The binder covers a mostly helical face of a HicB family protein from Candidatus Atribacteria bacterium HGW-Atribacteria-1, along with the strand beside it. This surface mixes exposed hydrophobic side chains with many acidic ones.

Target sequence: MKKEMIYIILTYMINKEDKMFFAHCPELDIASQGETVEEANNNLKDAVILYLDTIEELGTREEIFKKRNIKIYHYKPKPTSRKINMPKSYNNFPFITQQAMSIT

Starting nanobody (VHH): QVQLVESGGGLVQAGGSLRLSCTASGRNLDTFGIAWFRQAPGKEREFLATVDWGDGNTYYMDSVKGRFTISRDKGKNTVYLQMDSLKPEDTAVYYCTAREKGKKGSGYWGQGTQVTVSS

Folding the sequences together gives this model.
């Protein structure tokens, strides 16, 4: 069995609203929340992974990527933002980062 | 192995509410995410919401914002989808699925429950 390494780039947008933090992945339109930036971000990552695994099982992943204009990379791409390092205190929102994600 | 059984579907008028249940059995679910999907006639299955069984955190699709709420009751091994302000376009078969975090492969699926919203 051959395993092809494929990647996508996803955007994680984190906003503070009142006493909560909200994370959003606009490419997939999935959101999460948390009491800290790190919690909101980690919750979003978990939700995205579960979603991607599910649509792969359903056989609809590539159709969804096409509809949402998500580019598939056959090498690990270098996104425009740096790898996420989430200190617990932020001064500016929205906090926006991009990450390459393996979807093999 | 996990078995999932959905219930609570039925016929409801637009503007009404329903609460769907997904009861799980078979094993400890602390490392699982439990999600609701739906499939309208002629369409692909659409993600709605996920709850992390272990910590109770929820995650949802913006398309149902403010109308649908996912929750869980560990004592009853059950995940709920509370659906309010229902519209005819919410008519679909609703499925729950359970998937262990960090593991690739097939998830567990229930049989689905039909929700029909009349105008």
């Amino acid at each position: 069995m051959k395993k092809e390494m494929i990647y996508i780039i996803l955007t994680y947008m984190i906003n503070k609203e009142d006493k909560m933090f909200f994370a959003h992945c606009p490419e997939l339109d999935i959101a999460s929340q948390g009491e800290t930036v790190e919690e909101a971000n980690n919750n979003l990552k978990d939700a995205v992974i579960l979603y991607l695994d599910t649509i792969e099982e359903l056989g609809t992943r590539e159709e969804i990527f096409k509809k949402r204009n998500i580019k598939i990379y056959h090498y690990k791409p270098k996104p425009t933002s740096r790898k996420i390092n989430m200190p617990k205190s932020y001064n500016n929102f929205p906090f926006i980062t991009q990450q390459a994600m393996s979807i093999t | 192995q996990v078995q999932l059984v959905e219930s609570g579907g039925g016929l409801v008028q637009a503007g009404g509410s329903l609460r769907l249940s997904c009861t799980a059995s078979g094993r400890n679910l602390d490392t699982f995410g439990i999600a609701w999907f739906r499939q309208a006639p002629g369409k692909e299955r659409e993600f709605l919401a996920t709850v992390d069984w272990g910590d109770g955190n929820t995650y949802y699709m913006d398309s149902v914002k403010g109308r649908f709420t996912i929750s869980r009751d560990k004592g009853k091994n059950t995940v709920y989808l509370q659906m309010d302000s229902l519209k005819p376009e919410d008519t679909a078969v609703y499925y729950c699925t359970a998937r262990e975090k960090g593991k690739k492969g097939s998830g567990y699926w229930g049989q689905g429950t039909q929700v029909t919203v009349s105008s």

All structures and binding changes here are computational predictions, not experimental observations. Residues are numbered sequentially along each chain, without an antibody numbering scheme. Mutations are always in the binder, and each variant is compared with the reference, the best design so far.

## Variant 1: R99V+S106A

Predicted binding is weaker with the CDR3 mutations R99V+S106A. In the reference, R99 lies against target L50 and D53, hydrogen-bonds to T54 and forms a salt bridge with E57, which binder S106 only grazes. The variant cannot be placed reliably. Valine lacks arginine's reach and charge, a plausible cause, though the mutations are not tested separately.

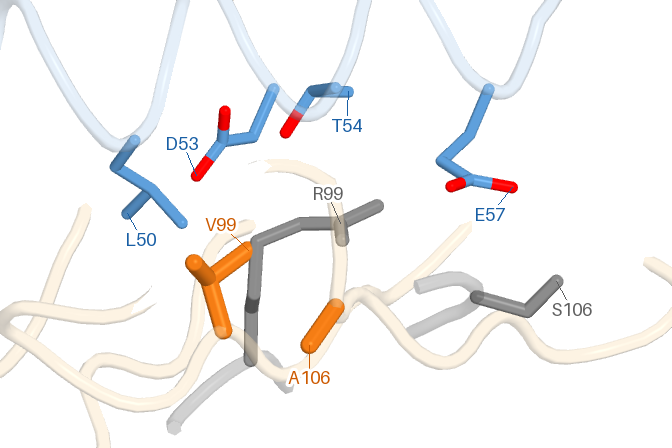
R99V+S106A near target L50, D53, T54 and E57, with old side chains in gray, new ones in orange and target residues in blue. In every panel, a dashed line is a polar contact in that particular model; the discussion ignores those that don't recur across predictions.

## Variant 2: N57D+G107L

N57D+G107L reduces predicted binding. Binder N57 in CDR2 rests on target N43, and the backbone of G107 in CDR3 hydrogen-bonds to target E57. With no dependable structure for the variant, either added charge near an acidic surface or added bulk at the glycine could be responsible.

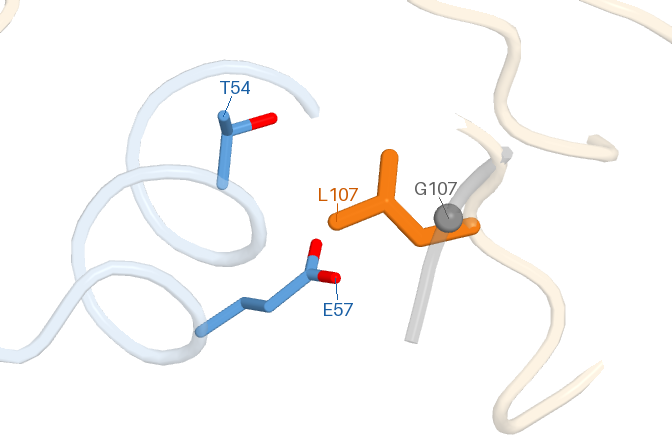
G107L, laid onto the reference pose, with target T54 and E57.

## Variant 3: R99Y+K104H

With R99Y+K104H, both in CDR3, predicted binding is weaker. Binder K104 normally forms salt bridges with target D53 and E56 and hydrogen-bonds to the backbone of target T104. Tyrosine and a mostly neutral histidine remove two positive charges facing the acidic helix, which may be why the binder's placement becomes uncertain.

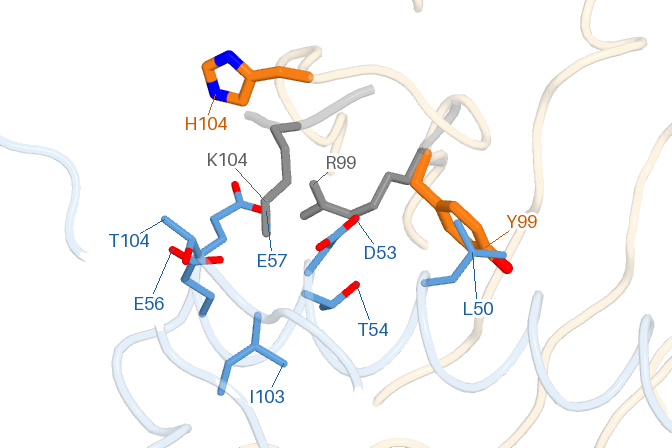
R99Y+K104H, laid onto the reference pose, with target L50, D53, E56, E57 and T104.

## Variant 4: R99Y+K101R

Predicted binding is reduced for R99Y+K101R, and again no clear pose emerges. K101, in CDR3, lies against target L50 in the reference. Arginine preserves its charge, so suspicion falls more on losing the salt bridge from R99 to target E57.

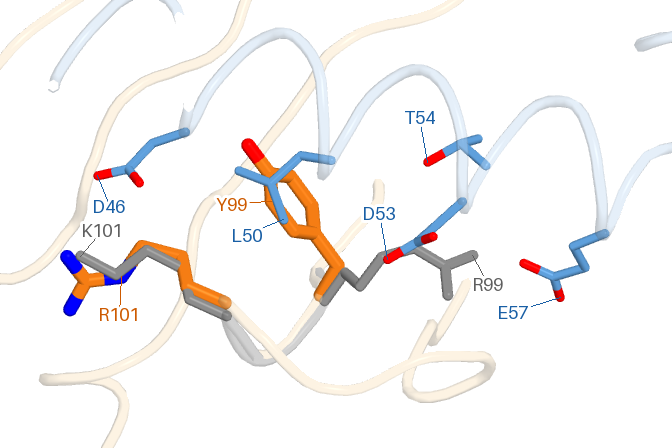
R99Y+K101R, laid onto the reference pose, with target D46, L50, D53 and E57.

## Variant 5: G33A

The single mutation G33A gives weaker predicted binding. This CDR1 glycine makes only glancing contact with target L50, and the alanine variant has no reliable pose. The contacts do not explain why one methyl group should matter.

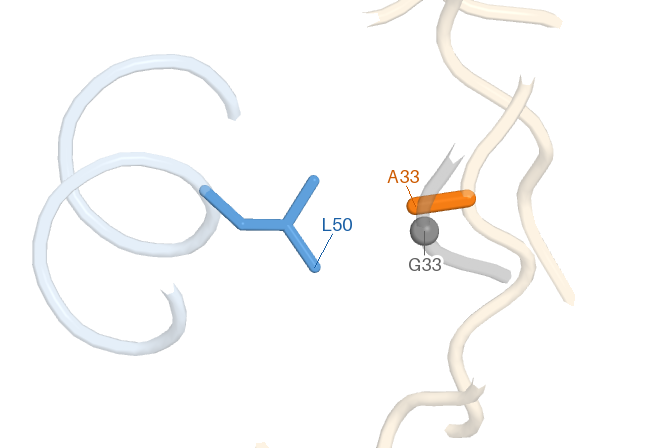
G33A beside target L50.

## Variant 6: G107I

G107I on its own reduces predicted binding and leaves the pose unresolved. Glycine lets this part of CDR3 approach target E57 closely enough for a backbone hydrogen bond. A branched side chain may crowd that approach or restrict the backbone, as leucine may in variant 2.

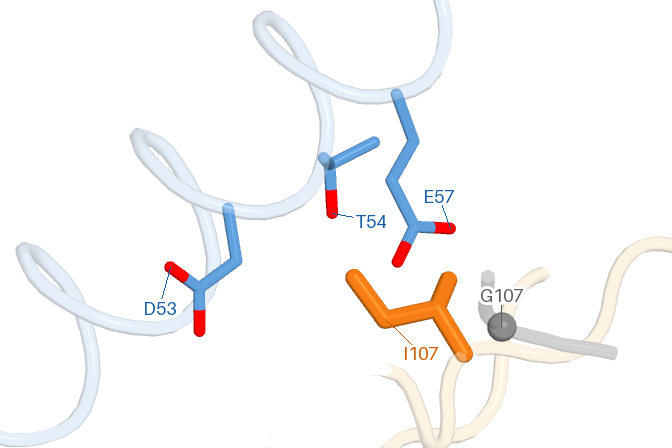
G107I with target D53, T54 and E57.

## Variant 7: G33L+S106N

Predicted binding is stronger with G33L+S106N. Both original residues hardly reach the target. Now L33 in CDR1 packs against target D46 and L50, and N106 in CDR3 against target E57. Binder A35, F37 and F47 also close around L50, although R99 loses its hydrogen bond to target T54.

Better burial of L50 is a plausible explanation, with leucine long enough to reach where alanine may fall short, but the mutations share the credit. This variant becomes the reference.

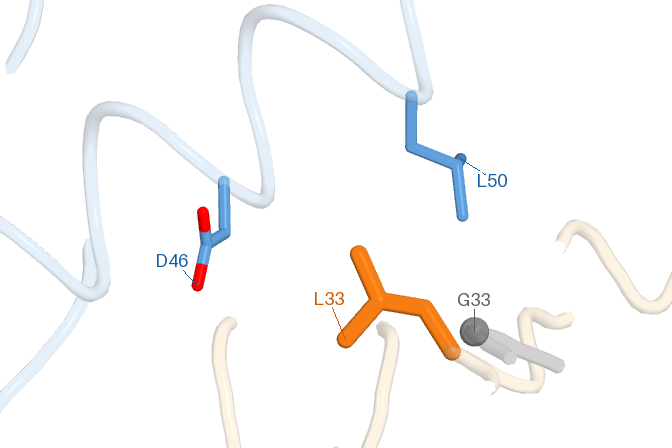
G33L with target D46 and L50.

## Variant 8: Y59H

Y59H improves predicted binding. The CDR2 tyrosine sits against target S32, N43 and A47. Histidine keeps those contacts and adds hydrogen bonds to S32 and the backbone of N43, suggesting that a smaller polar side chain suits this junction of strand and helix. H59 joins the reference.

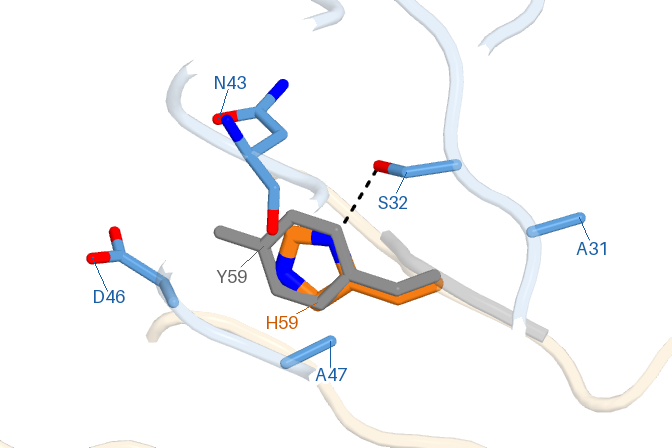
Y59H with target S32, N43 and A47.

## Variant 9: R99L+N106R

For R99L+N106R, predicted binding is much weaker. Both CDR3 residues contact target E57 in the reference, R99 through a salt bridge and N106 by packing. Leucine cannot form that bridge, and the variant has no trustworthy pose, so an arginine at 106 apparently does not stand in for one at 99.

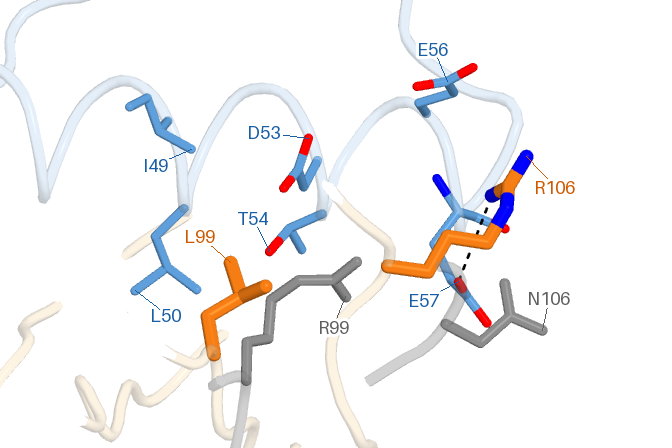
R99L+N106R with target L50, D53, T54 and E57.

## Variant 10: L33Y+H59Y

L33Y+H59Y sharply reduces predicted binding, and the binder's position becomes uncertain. Restoring tyrosine at 59 presumably forfeits histidine's hydrogen bonds to target S32 and N43. Meanwhile, a large polar ring replaces the leucine against target D46 and L50. Both changes may contribute.

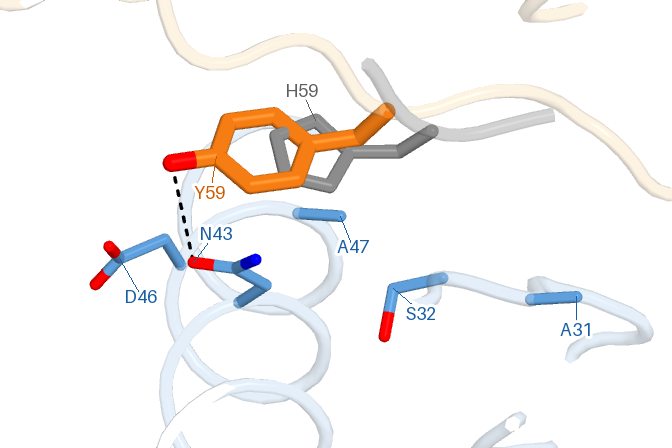
H59Y with target S32, N43 and A47.

## Variant 11: L33F+K101R

Predicted binding is weaker with L33F+K101R. F33 still packs against target D46 and L50, and R101 forms a salt bridge with D46, which the lysine only brushes. Binder T50 shifts from target A47 to L50, while binder A35 and F37 lose contact with L50. The ring may disturb the surrounding fit more than the new salt bridge can repay.

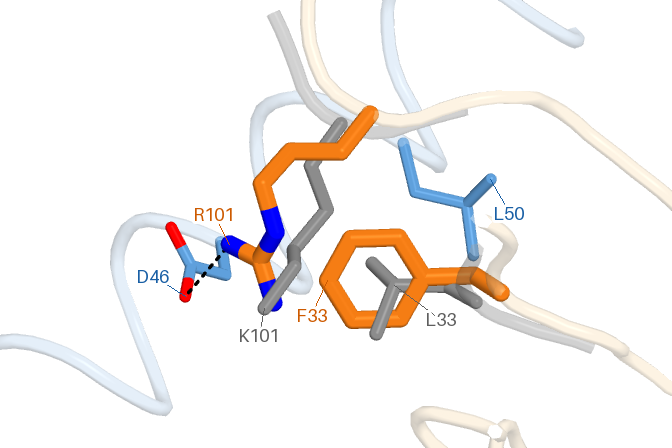
L33F+K101R with target D46 and L50.

## Variant 12: R99A+N106R

R99A+N106R makes predicted binding much weaker, with no convincing pose. Alanine removes both the long chain lying on target L50 and D53 and the charge paired with target E57. The result echoes variant 9, although N106R is present in both and could itself be harmful.

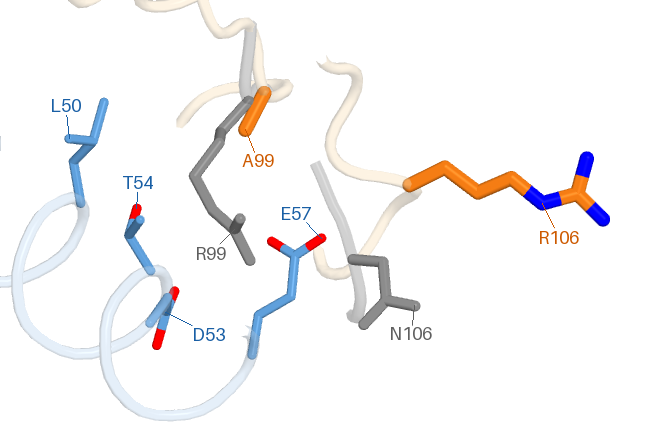
R99A+N106R, laid onto the reference pose, with target L50, D53 and E57.

## Variant 13: L33Y

With L33Y alone, predicted binding is reduced. Tyrosine meets target D46 and L50 as leucine does, but binder F37 loses L50 and binder T50 loses target A47. Binder D52 moves away from the like charge of D46, evidently without making up the difference. As with phenylalanine, the ring seems too bulky for neighboring residues to stay seated.

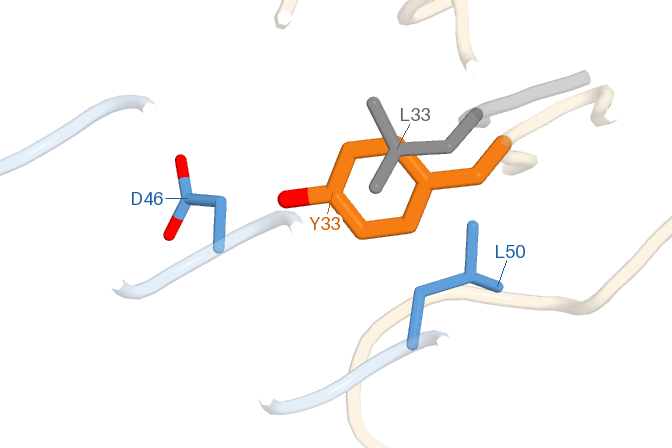
L33Y with target D46 and L50.

## Variant 14: A35G+R99Y

Predicted binding is greatly reduced by A35G+R99Y. A35 in CDR1 and R99 in CDR3 both help cover target L50. No reliable structure results, but glycine removes a packing methyl group and tyrosine cannot form the salt bridge to target E57, so either may be costly.

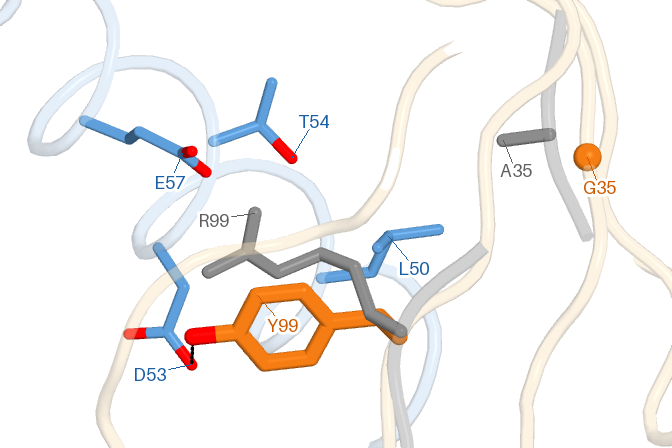
A35G+R99Y with target L50, D53, T54 and E57.

## Variant 15: N57F+R99Y

The pair N57F+R99Y gives much weaker predicted binding and an undetermined pose. Phenylalanine adds bulk where binder N57 meets target N43, and R99's charge is gone again. Every replacement of R99 has unsettled the pose, which points to that arginine, though a second mutation always accompanies it.

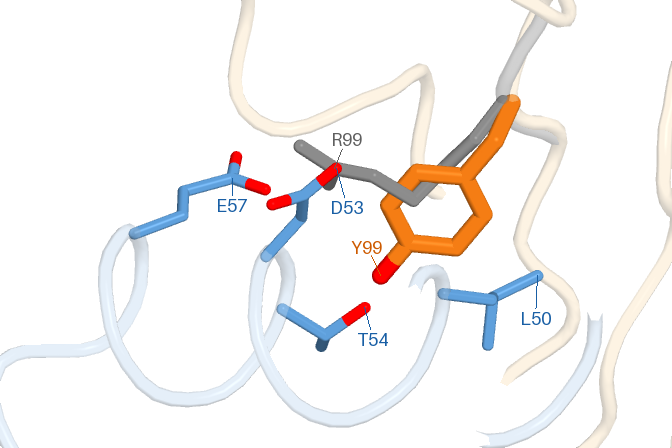
R99Y, laid onto the reference pose, with target L50, D53, T54 and E57.

## Variant 16: N57V+H59T

Predicted binding is much stronger with N57V+H59T, both in CDR2. V57 keeps the contact with target N43. T59 gives up histidine's contacts with N43 but still hydrogen-bonds to target S32 and packs against S32 and A47. Between them, binder T58 gains backbone hydrogen bonds to target S32 and Q33, and nearby binder M61 reaches target I30.

Valine and threonine are compact, beta-branched residues that favor an extended backbone, so together they probably help CDR2 pair with the target's strand. The variant becomes the reference.

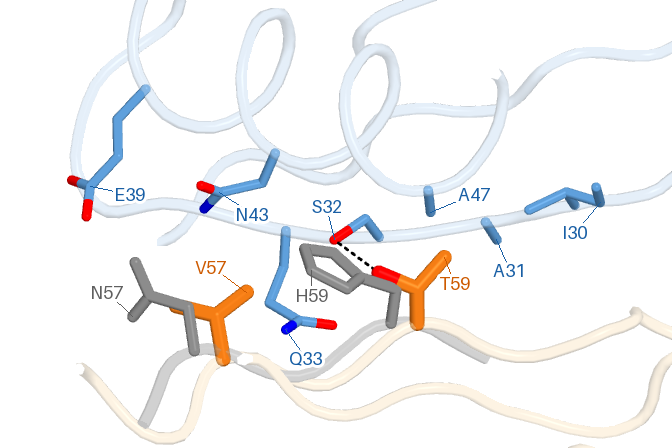
N57V+H59T with target I30, S32, Q33, N43 and A47.

## Variant 17: T58I+G107H

T58I+G107H greatly reduces predicted binding. In CDR2, I58 retains the backbone hydrogen bonds to target S32 and Q33. In CDR3, H107 hydrogen-bonds to and packs against target E57, replacing glycine's backbone bond, while binder N106 and W109 lose their packing on E57. Crowding at 107 would fit the earlier substitutions there, but a cost from T58I cannot be excluded.

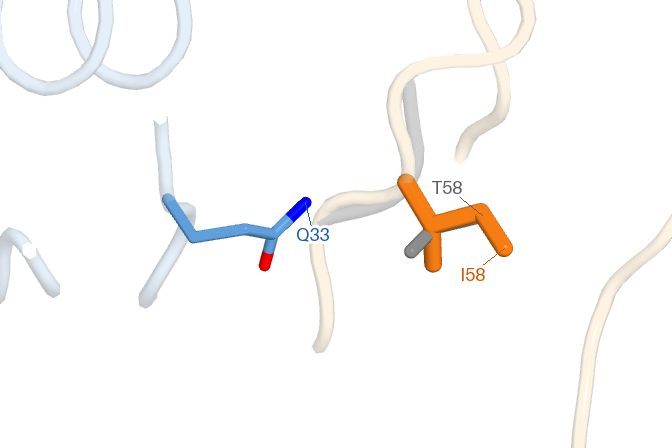
T58I beside target Q33.

## Variant 18: K104S

Predicted binding is essentially unchanged by K104S. The CDR3 lysine's salt bridge with target D53 disappears, and serine makes no lasting contact, while R99 regains its hydrogen bond to target T54. That bond may compensate, or the salt bridge may contribute little. The reference keeps K104.

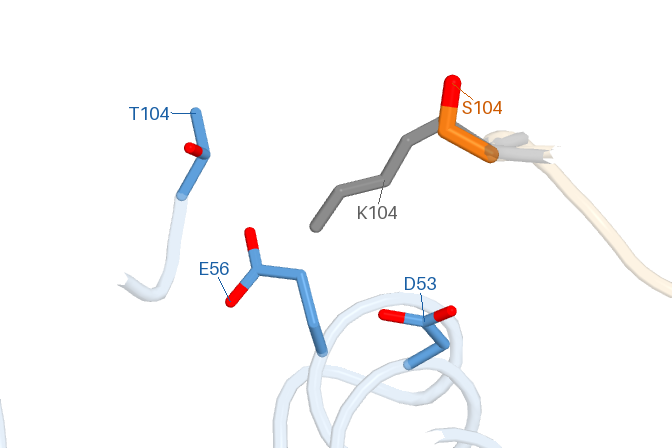
K104S with target D53, E56 and T104.

## Variant 19: N106D

N106D leaves predicted binding about the same. Aspartate packs against target E57 as the similarly shaped asparagine does, despite bringing a like charge close to it. Shape may matter more than charge at this CDR3 position. The reference keeps N106.

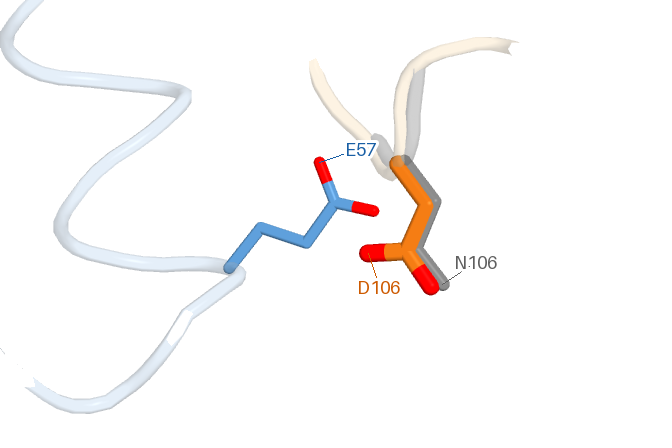
N106D beside target E57.

## What this target wants from a binder

The best design is variant 16, which carries G33L+N57V+Y59T+S106N relative to the start and has much stronger predicted binding, with a confidently modelled interface.

Final sequence: QVQLVESGGGLVQAGGSLRLSCTASGRNLDTFLIAWFRQAPGKEREFLATVDWGDGVTTYMDSVKGRFTISRDKGKNTVYLQMDSLKPEDTAVYYCTAREKGKKGNGYWGQGTQVTVSS

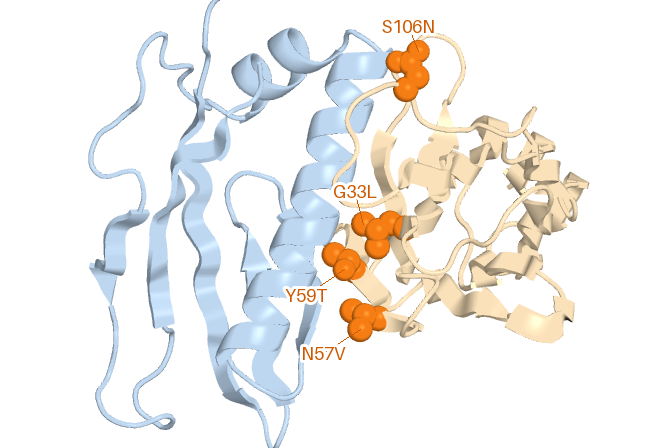
The final complex, with the target in pale blue, the binder in pale orange and side chains that differ from the start as orange spheres.

The predictions favor a close hydrophobic fit around target L50, supplied by binder L33, A35, F37 and F47. Leucine suits position 33, whereas alanine and aromatic rings fare worse. Farther along the helix, framework W109 covers target T54, E57 and L58.

Along the target's strand, they favor backbone pairing, with binder T58, Y60 and D62 bonding to the stretch from target D29 to Q33. Compact, beta-branched side chains at 57 and 59 appear to support this, with a polar group at 59 for target S32.

At target E57, they favor keeping binder R99 for its salt bridge and G107 for its close backbone approach, so uncharged replacements at 99 and bulk at 107 are best avoided. Charge seems to matter only in particular places: removing it at binder 104 or adding a negative one at 106 makes little predicted difference.